Side-chain preferences of a minibinder modelled against CP97

The target is CP97, a protein from Pseudomonas, and the chain used here may represent a single domain of it.

Its sequence is: MNIDDDIYVPRLLAEGHLPEGRTLRDYFIAHAPAEPQGWFQPRMPEEPLKKFGGDNGVEYSTFREAKEAGSNSFTQLNVEETENWKREFDKQRYVQWPLAWADAILEARRAATAGKKTPT

The site combines charged and hydrophobic surfaces. The target's helices contribute F63, R64 and K67, along with a stretch running from V79 through E83, K86, F89 and D90 to R93. Its loops supply E35, G38, K50 and the segment N72 to Q76.

The starting design is a helical minibinder of 89 residues: SREEDLRELKRLLDEIMAIASKFASEEDMEDIRFLANNLLRNHHESIVYVIFDIVRDAMGFDVSRALRRRVRSLKAQMIAVARRLKRGR

In silico complex, binder last:
Amino acid sequence: MNIDDDIYVPRLLAEGHLPEGRTLRDYFIAHAPAEPQGWFQPRMPEEPLKKFGGDNGVEYSTFREAKEAGSNSFTQLNVEETENWKREFDKQRYVQWPLAWADAILEARRAATAGKKTPT
Amino acid sequence: SREEDLRELKRLLDEIMAIASKFASEEDMEDIRFLANNLLRNHHESIVYVIFDIVRDAMGFDVSRALRRRVRSLKAQMIAVARRLKRGR
Repeated sequence: MNIDDDIYVPRLLAEGHLPEGRTLRDYFIAHAPAEPQGWFQPRMPEEPLKKFGGDNGVEYSTFREAKEAGSNSFTQLNVEETENWKREFDKQRYVQWPLAWADAILEARRAATAGKKTPT
Repeated sequence: SREEDLRELKRLLDEIMAIASKFASEEDMEDIRFLANNLLRNHHESIVYVIFDIVRDAMGFDVSRALRRRVRSLKAQMIAVARRLKRGR
């Protein structure tokens, strides 16, 4: 038996109603804590590498390379690209969090019932 | 005025460094101080992004929503001040 479907939400049969009812998973999604917990990492494309510019137009792979070369000026050359990734990360952390929360609860429920026999 | 903007930039830098000191390693704090001094001389707004990346990485995700909002607000204010200083040159 799939415990993820233990709670049946009656389908609405009238015009404009959803074709299927809510699942136990949908219930946990709807009741997820508003703030993502620290363990949660959203799925994301790989973070773009930063590019840094120093004195005389010299480019560096890291900030510390520019610092060690004695550069008096310092700029990140691809700020827009990296900031777009970070904005998407922040969004995805909130969007994906309720799904991750529900899955964690469902897995914990499955583990808690794994050692019990059910009638057939 | 330029003088007011420089004081404001220094105030904002002092505040973010105080926050960062609660989370960042001493190595990261040295990097933030270096970047802050660079920003005070050059006013390139891209330096602000690097400072706040270090702070964000050090803070992680287990900090309060209020603190995250404060840091975001400081970043926006610091970018605005840096832009004013750059235009006033």

Each candidate is made from the running best and compared with it. All structures and binding effects described here are model predictions, and none is an experimental finding.

Applied to the starting design, F34→I and L35→F are predicted to disfavor binding strongly. Both lie in the binder's second helix, where F34 rests against the target's F63 and K67, and L35 against F63 and F74. The candidate has no reliable placement on the target. A bulkier residue at 35 may crowd these rings, but the two effects cannot be separated.

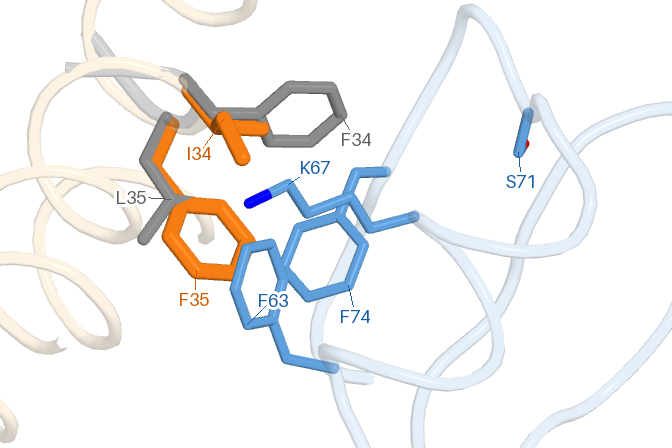
F34→I and L35→F, overlaid on the earlier pose near F63, K67 and F74, with old side chains gray, new ones orange and target residues blue. Dashes in these pictures mark polar contacts in a single prediction; the discussion ignores those that don't recur across predictions.

The binder with D31→G and R68→M is a far weaker predicted hit, with no credible bound arrangement. D31, in the second helix, forms salt bridges with the target's R64 and K67, while R68, in the fourth, pairs with its E35. Both charges disappear, and glycine may also destabilize the helix.

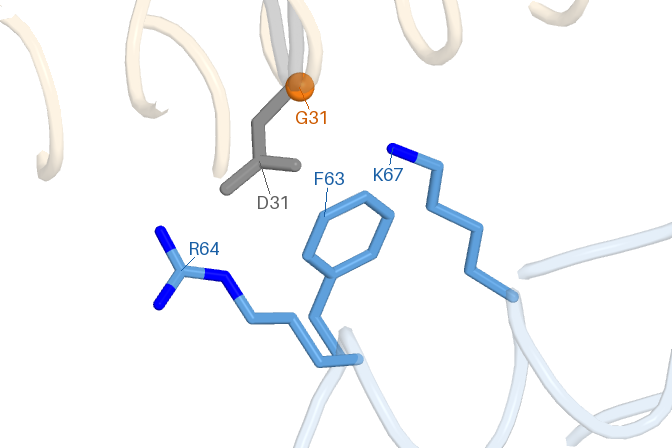
D31→G, overlaid on the earlier pose beside the target's F63, R64 and K67.

With H44→E and R56→L, the modelled hold on the target tightens. The loop residue H44 only grazes the target's F74 and T75, whereas E44 settles against T75. In the third helix, L56 gives up the arginine's salt bridge to the target's D90, but the binder's R72 takes it over, and R68 loses its bridge to E35. Which mutation helps is unresolved, and both are carried forward.

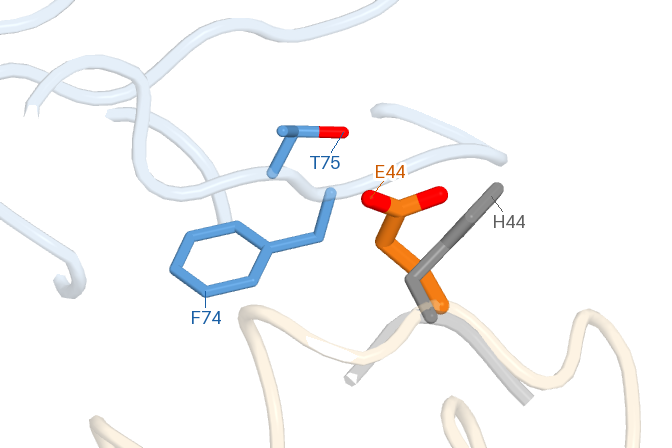
H44→E beside the target's F74 and T75.

For N38→F with V48→I, predicted binding goes down. In the second helix, N38 lightly touches the target's N72 and F74, and the new ring lies against S73 and F74. Position 48, in the third helix, makes no lasting target contact in either form. The binder's S46 also loses its hydrogen bond to the backbone of the target's Q76.

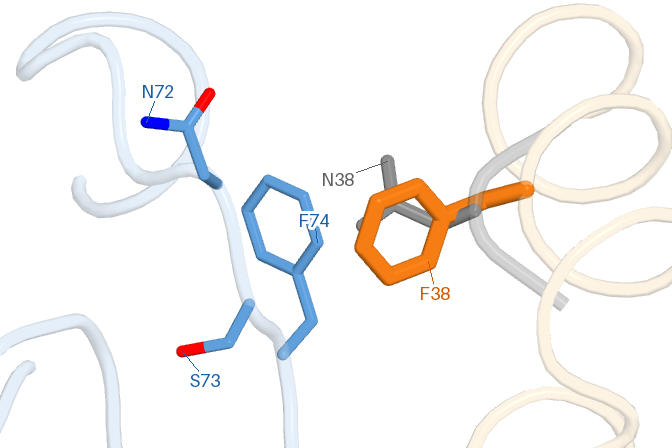
N38→F near the target's N72, S73 and F74.

On its own, N38→F pushes predicted binding downward. The ring again meets the target's F74, so this added contact does not explain the result. The mutation is nevertheless sufficient for a decline without V48→I, which suggests that a large aromatic group fits poorly beside this loop.

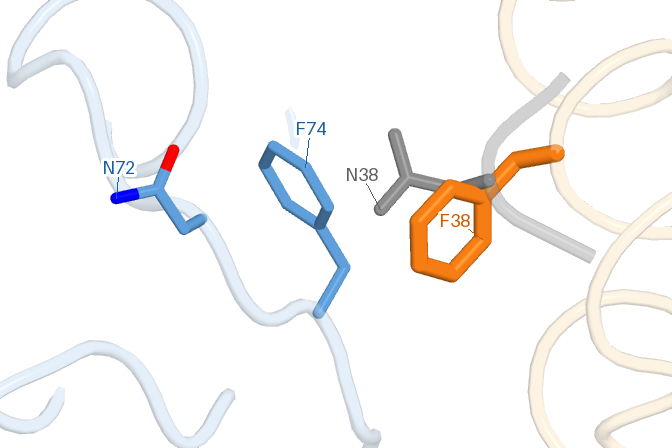
N38→F alone, with the target's N72 and F74.

Applied together, S46→T and Y49→M strongly disfavor binding in the model, leaving no dependable pose. In the third helix of the running best, S46 hydrogen-bonds to the backbone of the target's Q76, and Y49 covers V79 and E83. Threonine keeps a hydroxyl but adds a branch, while methionine lacks the flat ring, so either could disturb the fit.

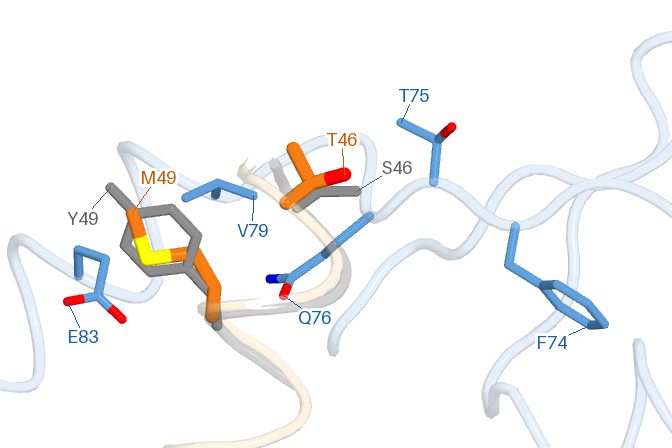
S46→T and Y49→M near the target's T75, Q76, V79 and E83.

The binder with R69→E and R72→K is a predicted hit comparable to the running best. In the fourth helix, position 69 has no stable target contact with either charge, and K72 preserves the salt bridge to the target's D90. The binder's R68 comes near the like-charged R93. A positive charge at 72 appears to suffice, but neither mutation is retained.

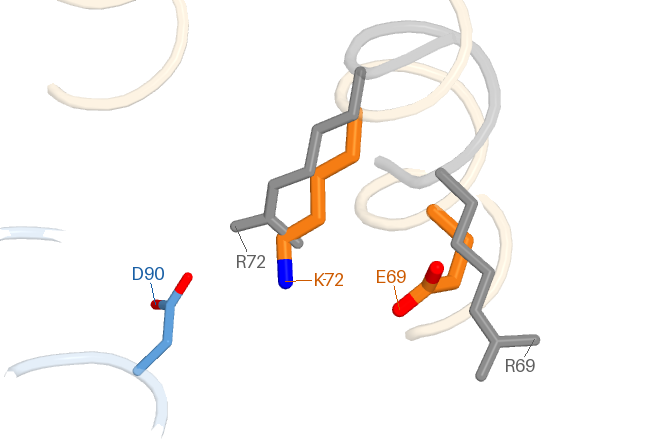
R69→E and R72→K, with the target's D90.

With N42→D and R65→K, the binder's hold is predicted to tighten. D42, in the second helix, brushes the target's N72 and S73 as the asparagine did, though no longer F74. K65, in the fourth, keeps the arginine's packing and salt bridge with the target's E35. Such similar contacts do not account for the gain. Both mutations enter the running best.

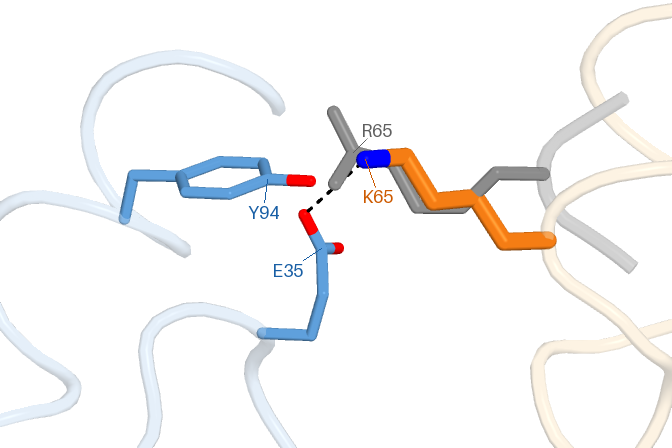
R65→K near the target's E35 and Y94.

In the case of E27→M and F61→L, computed binding goes down. M27, in the second helix, still lies against the target's R64 but cannot form the glutamate's salt bridge. In a binder loop, L61 keeps the phenylalanine's contacts with the target's F89 and R93 but no longer reaches G38. Either loss could contribute.

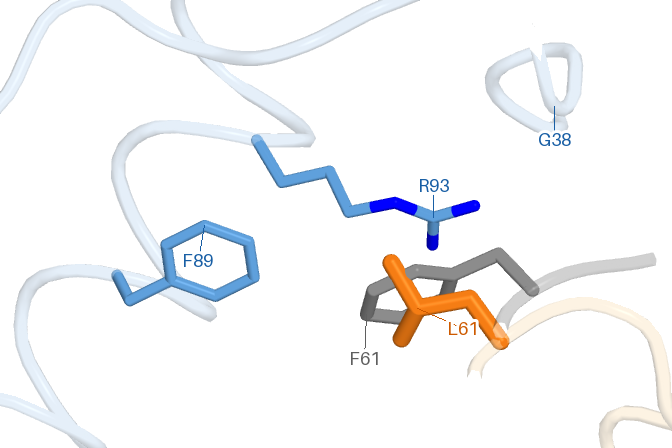
F61→L beside the target's G38, F89 and R93.

The single mutation Y49→N moves predicted binding downward. Asparagine still touches the target's E83 but loses V79, and the binder's K75 now sits near the target's similarly charged K86. The tyrosine's value plausibly lies in a broad ring that covers the hydrophobic V79.

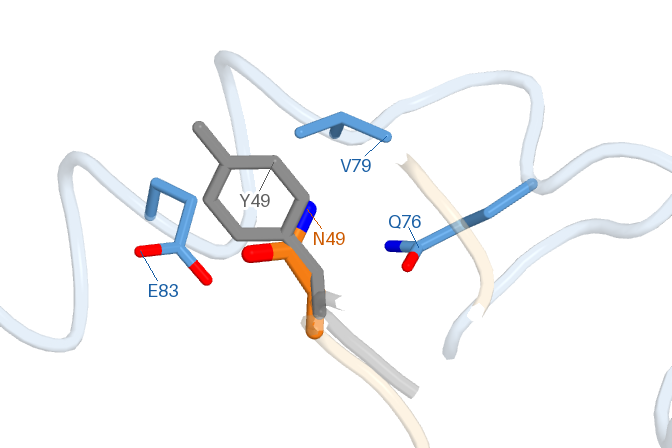
Y49→N near the target's Q76, V79 and E83.

Applied to the running best, F34→D is predicted to favor binding. The phenylalanine lies against the target's F63 and K67, whereas aspartate keeps contact with F63 and forms a salt bridge with K67. The binder's V50 also gains contact with the target's F74. Charge pairing seems to suit this position better than aromatic bulk, and the mutation is carried forward.

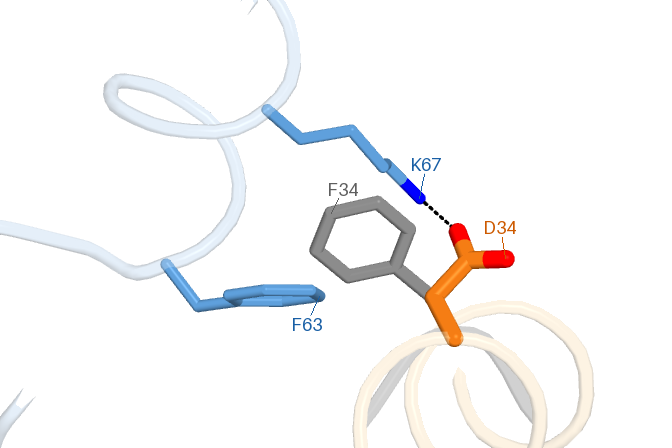
F34→D beside the target's F63 and K67.

The binder with E30→M and K75→F is a much weaker hit by prediction, and cannot be placed with confidence. E30, in the second helix, only skims the target's K67, while K75, in the fourth, forms a salt bridge with its E83. Losing that bridge is the likelier cause, although it is not tested alone.

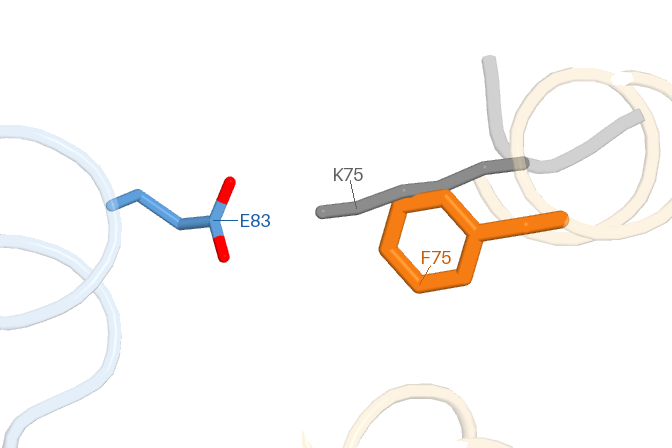
K75→F beside the target's E83.

With Y49→F and K75→F, the modelled hold loosens sharply, again without a trustworthy pose. The binder loses both the tyrosine hydroxyl, on a ring that meets the target's V79 and E83, and the lysine that pairs with E83. The recurrence of K75→F strengthens the suspicion that this charge matters, and leaves the hydroxyl's role open.

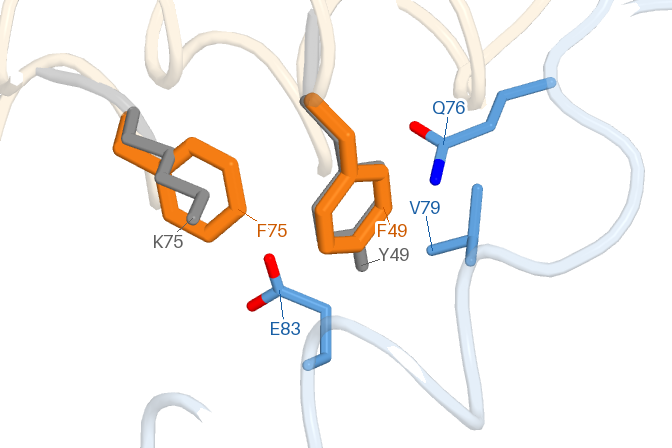
Y49→F and K75→F, overlaid on the earlier pose near the target's Q76, V79 and E83.

For D28→Y with R41→N, expected binding falls steeply and no convincing complex emerges. In the second helix of the running best, D28 pairs with the target's R64, and R41 hydrogen-bonds to the backbone of N72. Tyrosine lacks the charge for the former interaction, and asparagine may be too short for the latter.

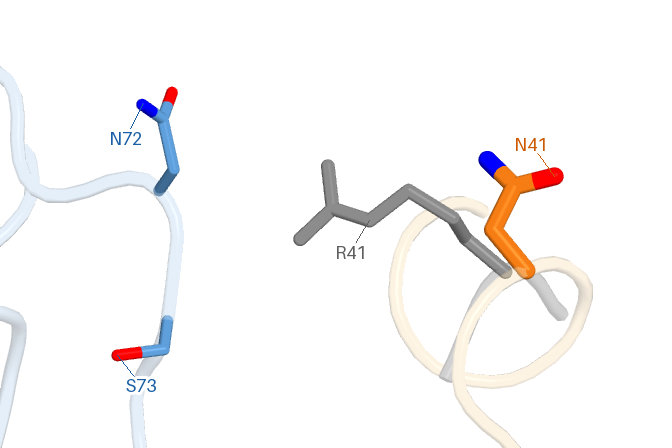
R41→N near the target's N72 and S73.

Together, Y49→D and D62→N drive predicted binding far downward, and the binder's placement becomes uncertain. The loop residue D62 has only glancing contact with the target's G38 and W39. Aspartate at 49 removes the ring from V79 and would put a negative charge near E83, making it the more plausible, though unproven, cause.

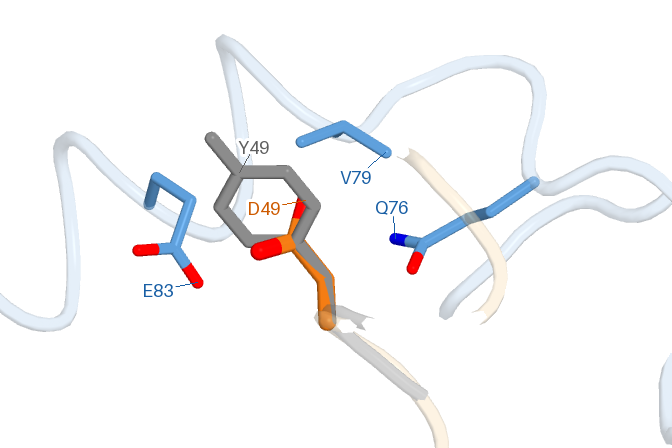
Y49→D, overlaid on the earlier pose near the target's Q76, V79 and E83.

Applied as a pair, D31→W and F61→Q heavily disfavor predicted binding, and the binder adopts a different pose. W31 lies against the target's F63, N72 and S73, without the aspartate's bridges to R64 and K67. Q61 makes no consistent contact, where phenylalanine meets G38, F89 and R93. Losing anchors in separate parts of the interface may explain the shift.

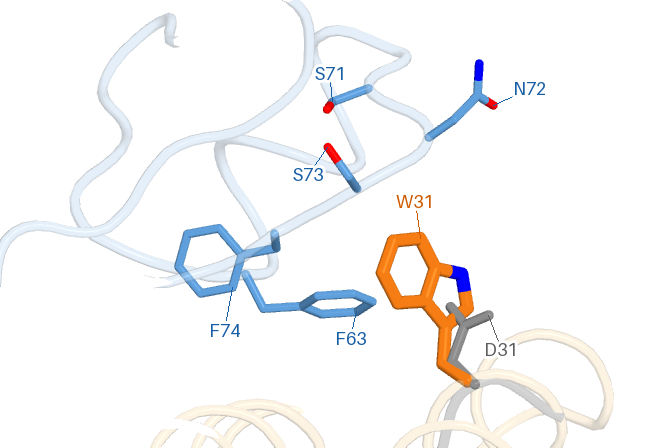
D31→W, with the old binder overlaid on the new pose near the target's F63, N72, S73 and F74.

The binder with E27→M and I47→H is a far weaker computed hit. M27 again trades a salt bridge with the target's R64 for simple packing. In the third helix, H47 presses on the target's F74, which isoleucine only grazes, while the binder's R41 loses its hydrogen bond to N72 and E44 leaves T75. The histidine may displace the target's loop, but its effect is not isolated.

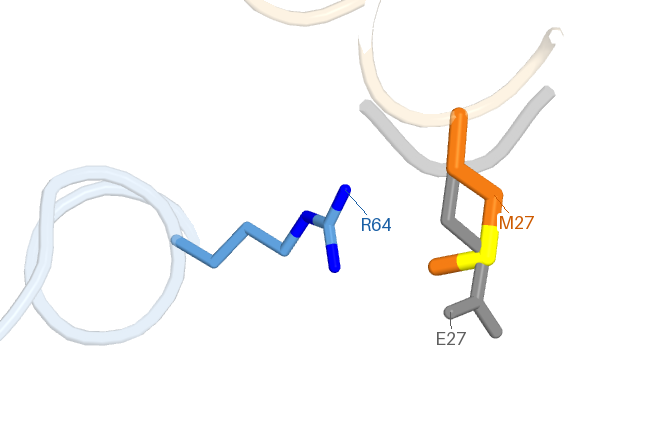
E27→M beside the target's R64.

With E44→N and S46→M, the predicted hold loosens greatly. N44 makes only faint contact with the target's F74 and T75, where glutamate rests on T75. M46 reaches T75 and V79 but cannot make the serine's hydrogen bond to the Q76 backbone, and the binder's F61 loses G38. The new hydrophobic contacts apparently do not compensate.

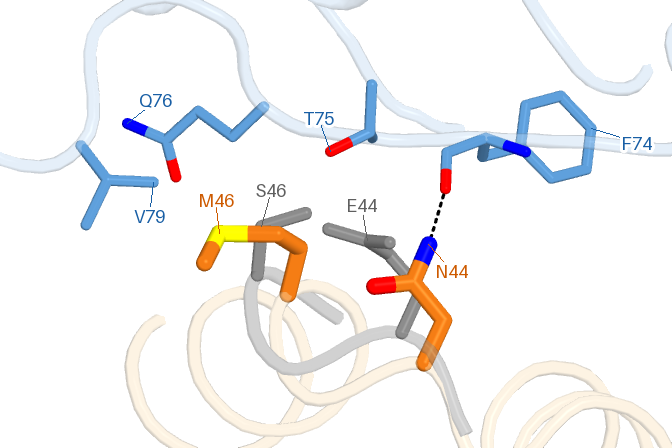
E44→N and S46→M near the target's F74, T75, Q76 and V79.

The best design overall is therefore the candidate that introduced F34→D, which also carries N42→D, H44→E, R56→L and R65→K. It is predicted to bind far better than the starting design, and its interface is modelled with confidence.

Its sequence is: SREEDLRELKRLLDEIMAIASKFASEEDMEDIRDLANNLLRDHEESIVYVIFDIVLDAMGFDVSKALRRRVRSLKAQMIAVARRLKRGR

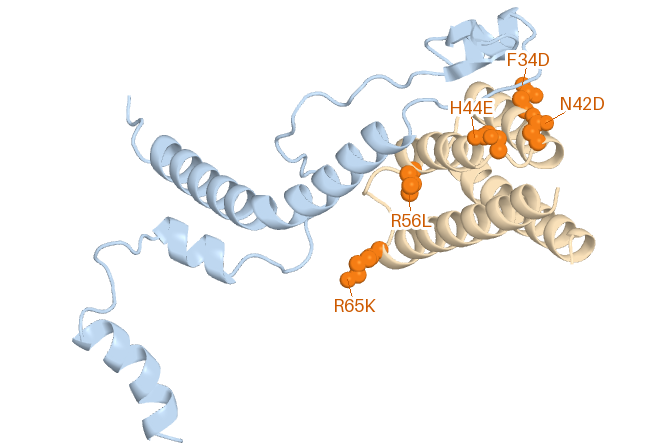
The final complex, with the target pale blue, the binder pale orange and side chains that differ from the start as orange spheres.

For this target, the predictions favor acidic binder residues at 27, 28, 31 and 34, facing R64 and K67, beside a leucine at 35 against F63 and F74. Along the target's N72 to Q76 loop, they favor R41 and S46 for backbone hydrogen bonds, with E44 on T75 and V50 on F74. Rings suit position 49, over V79, and position 61, against G38, F89 and R93. Positive charges at binder positions 65, 72 and 75 complement the target's E35, D90 and E83, while D53 pairs with its K50 and K86, although that position is never varied.

The predictions argue against phenylalanine at 38 and a small polar residue at 49. They also caution against enlarging S46 or replacing the charges at 27, 28, 31 and 75 with uncharged side chains, though that evidence comes from paired mutations and is less certain.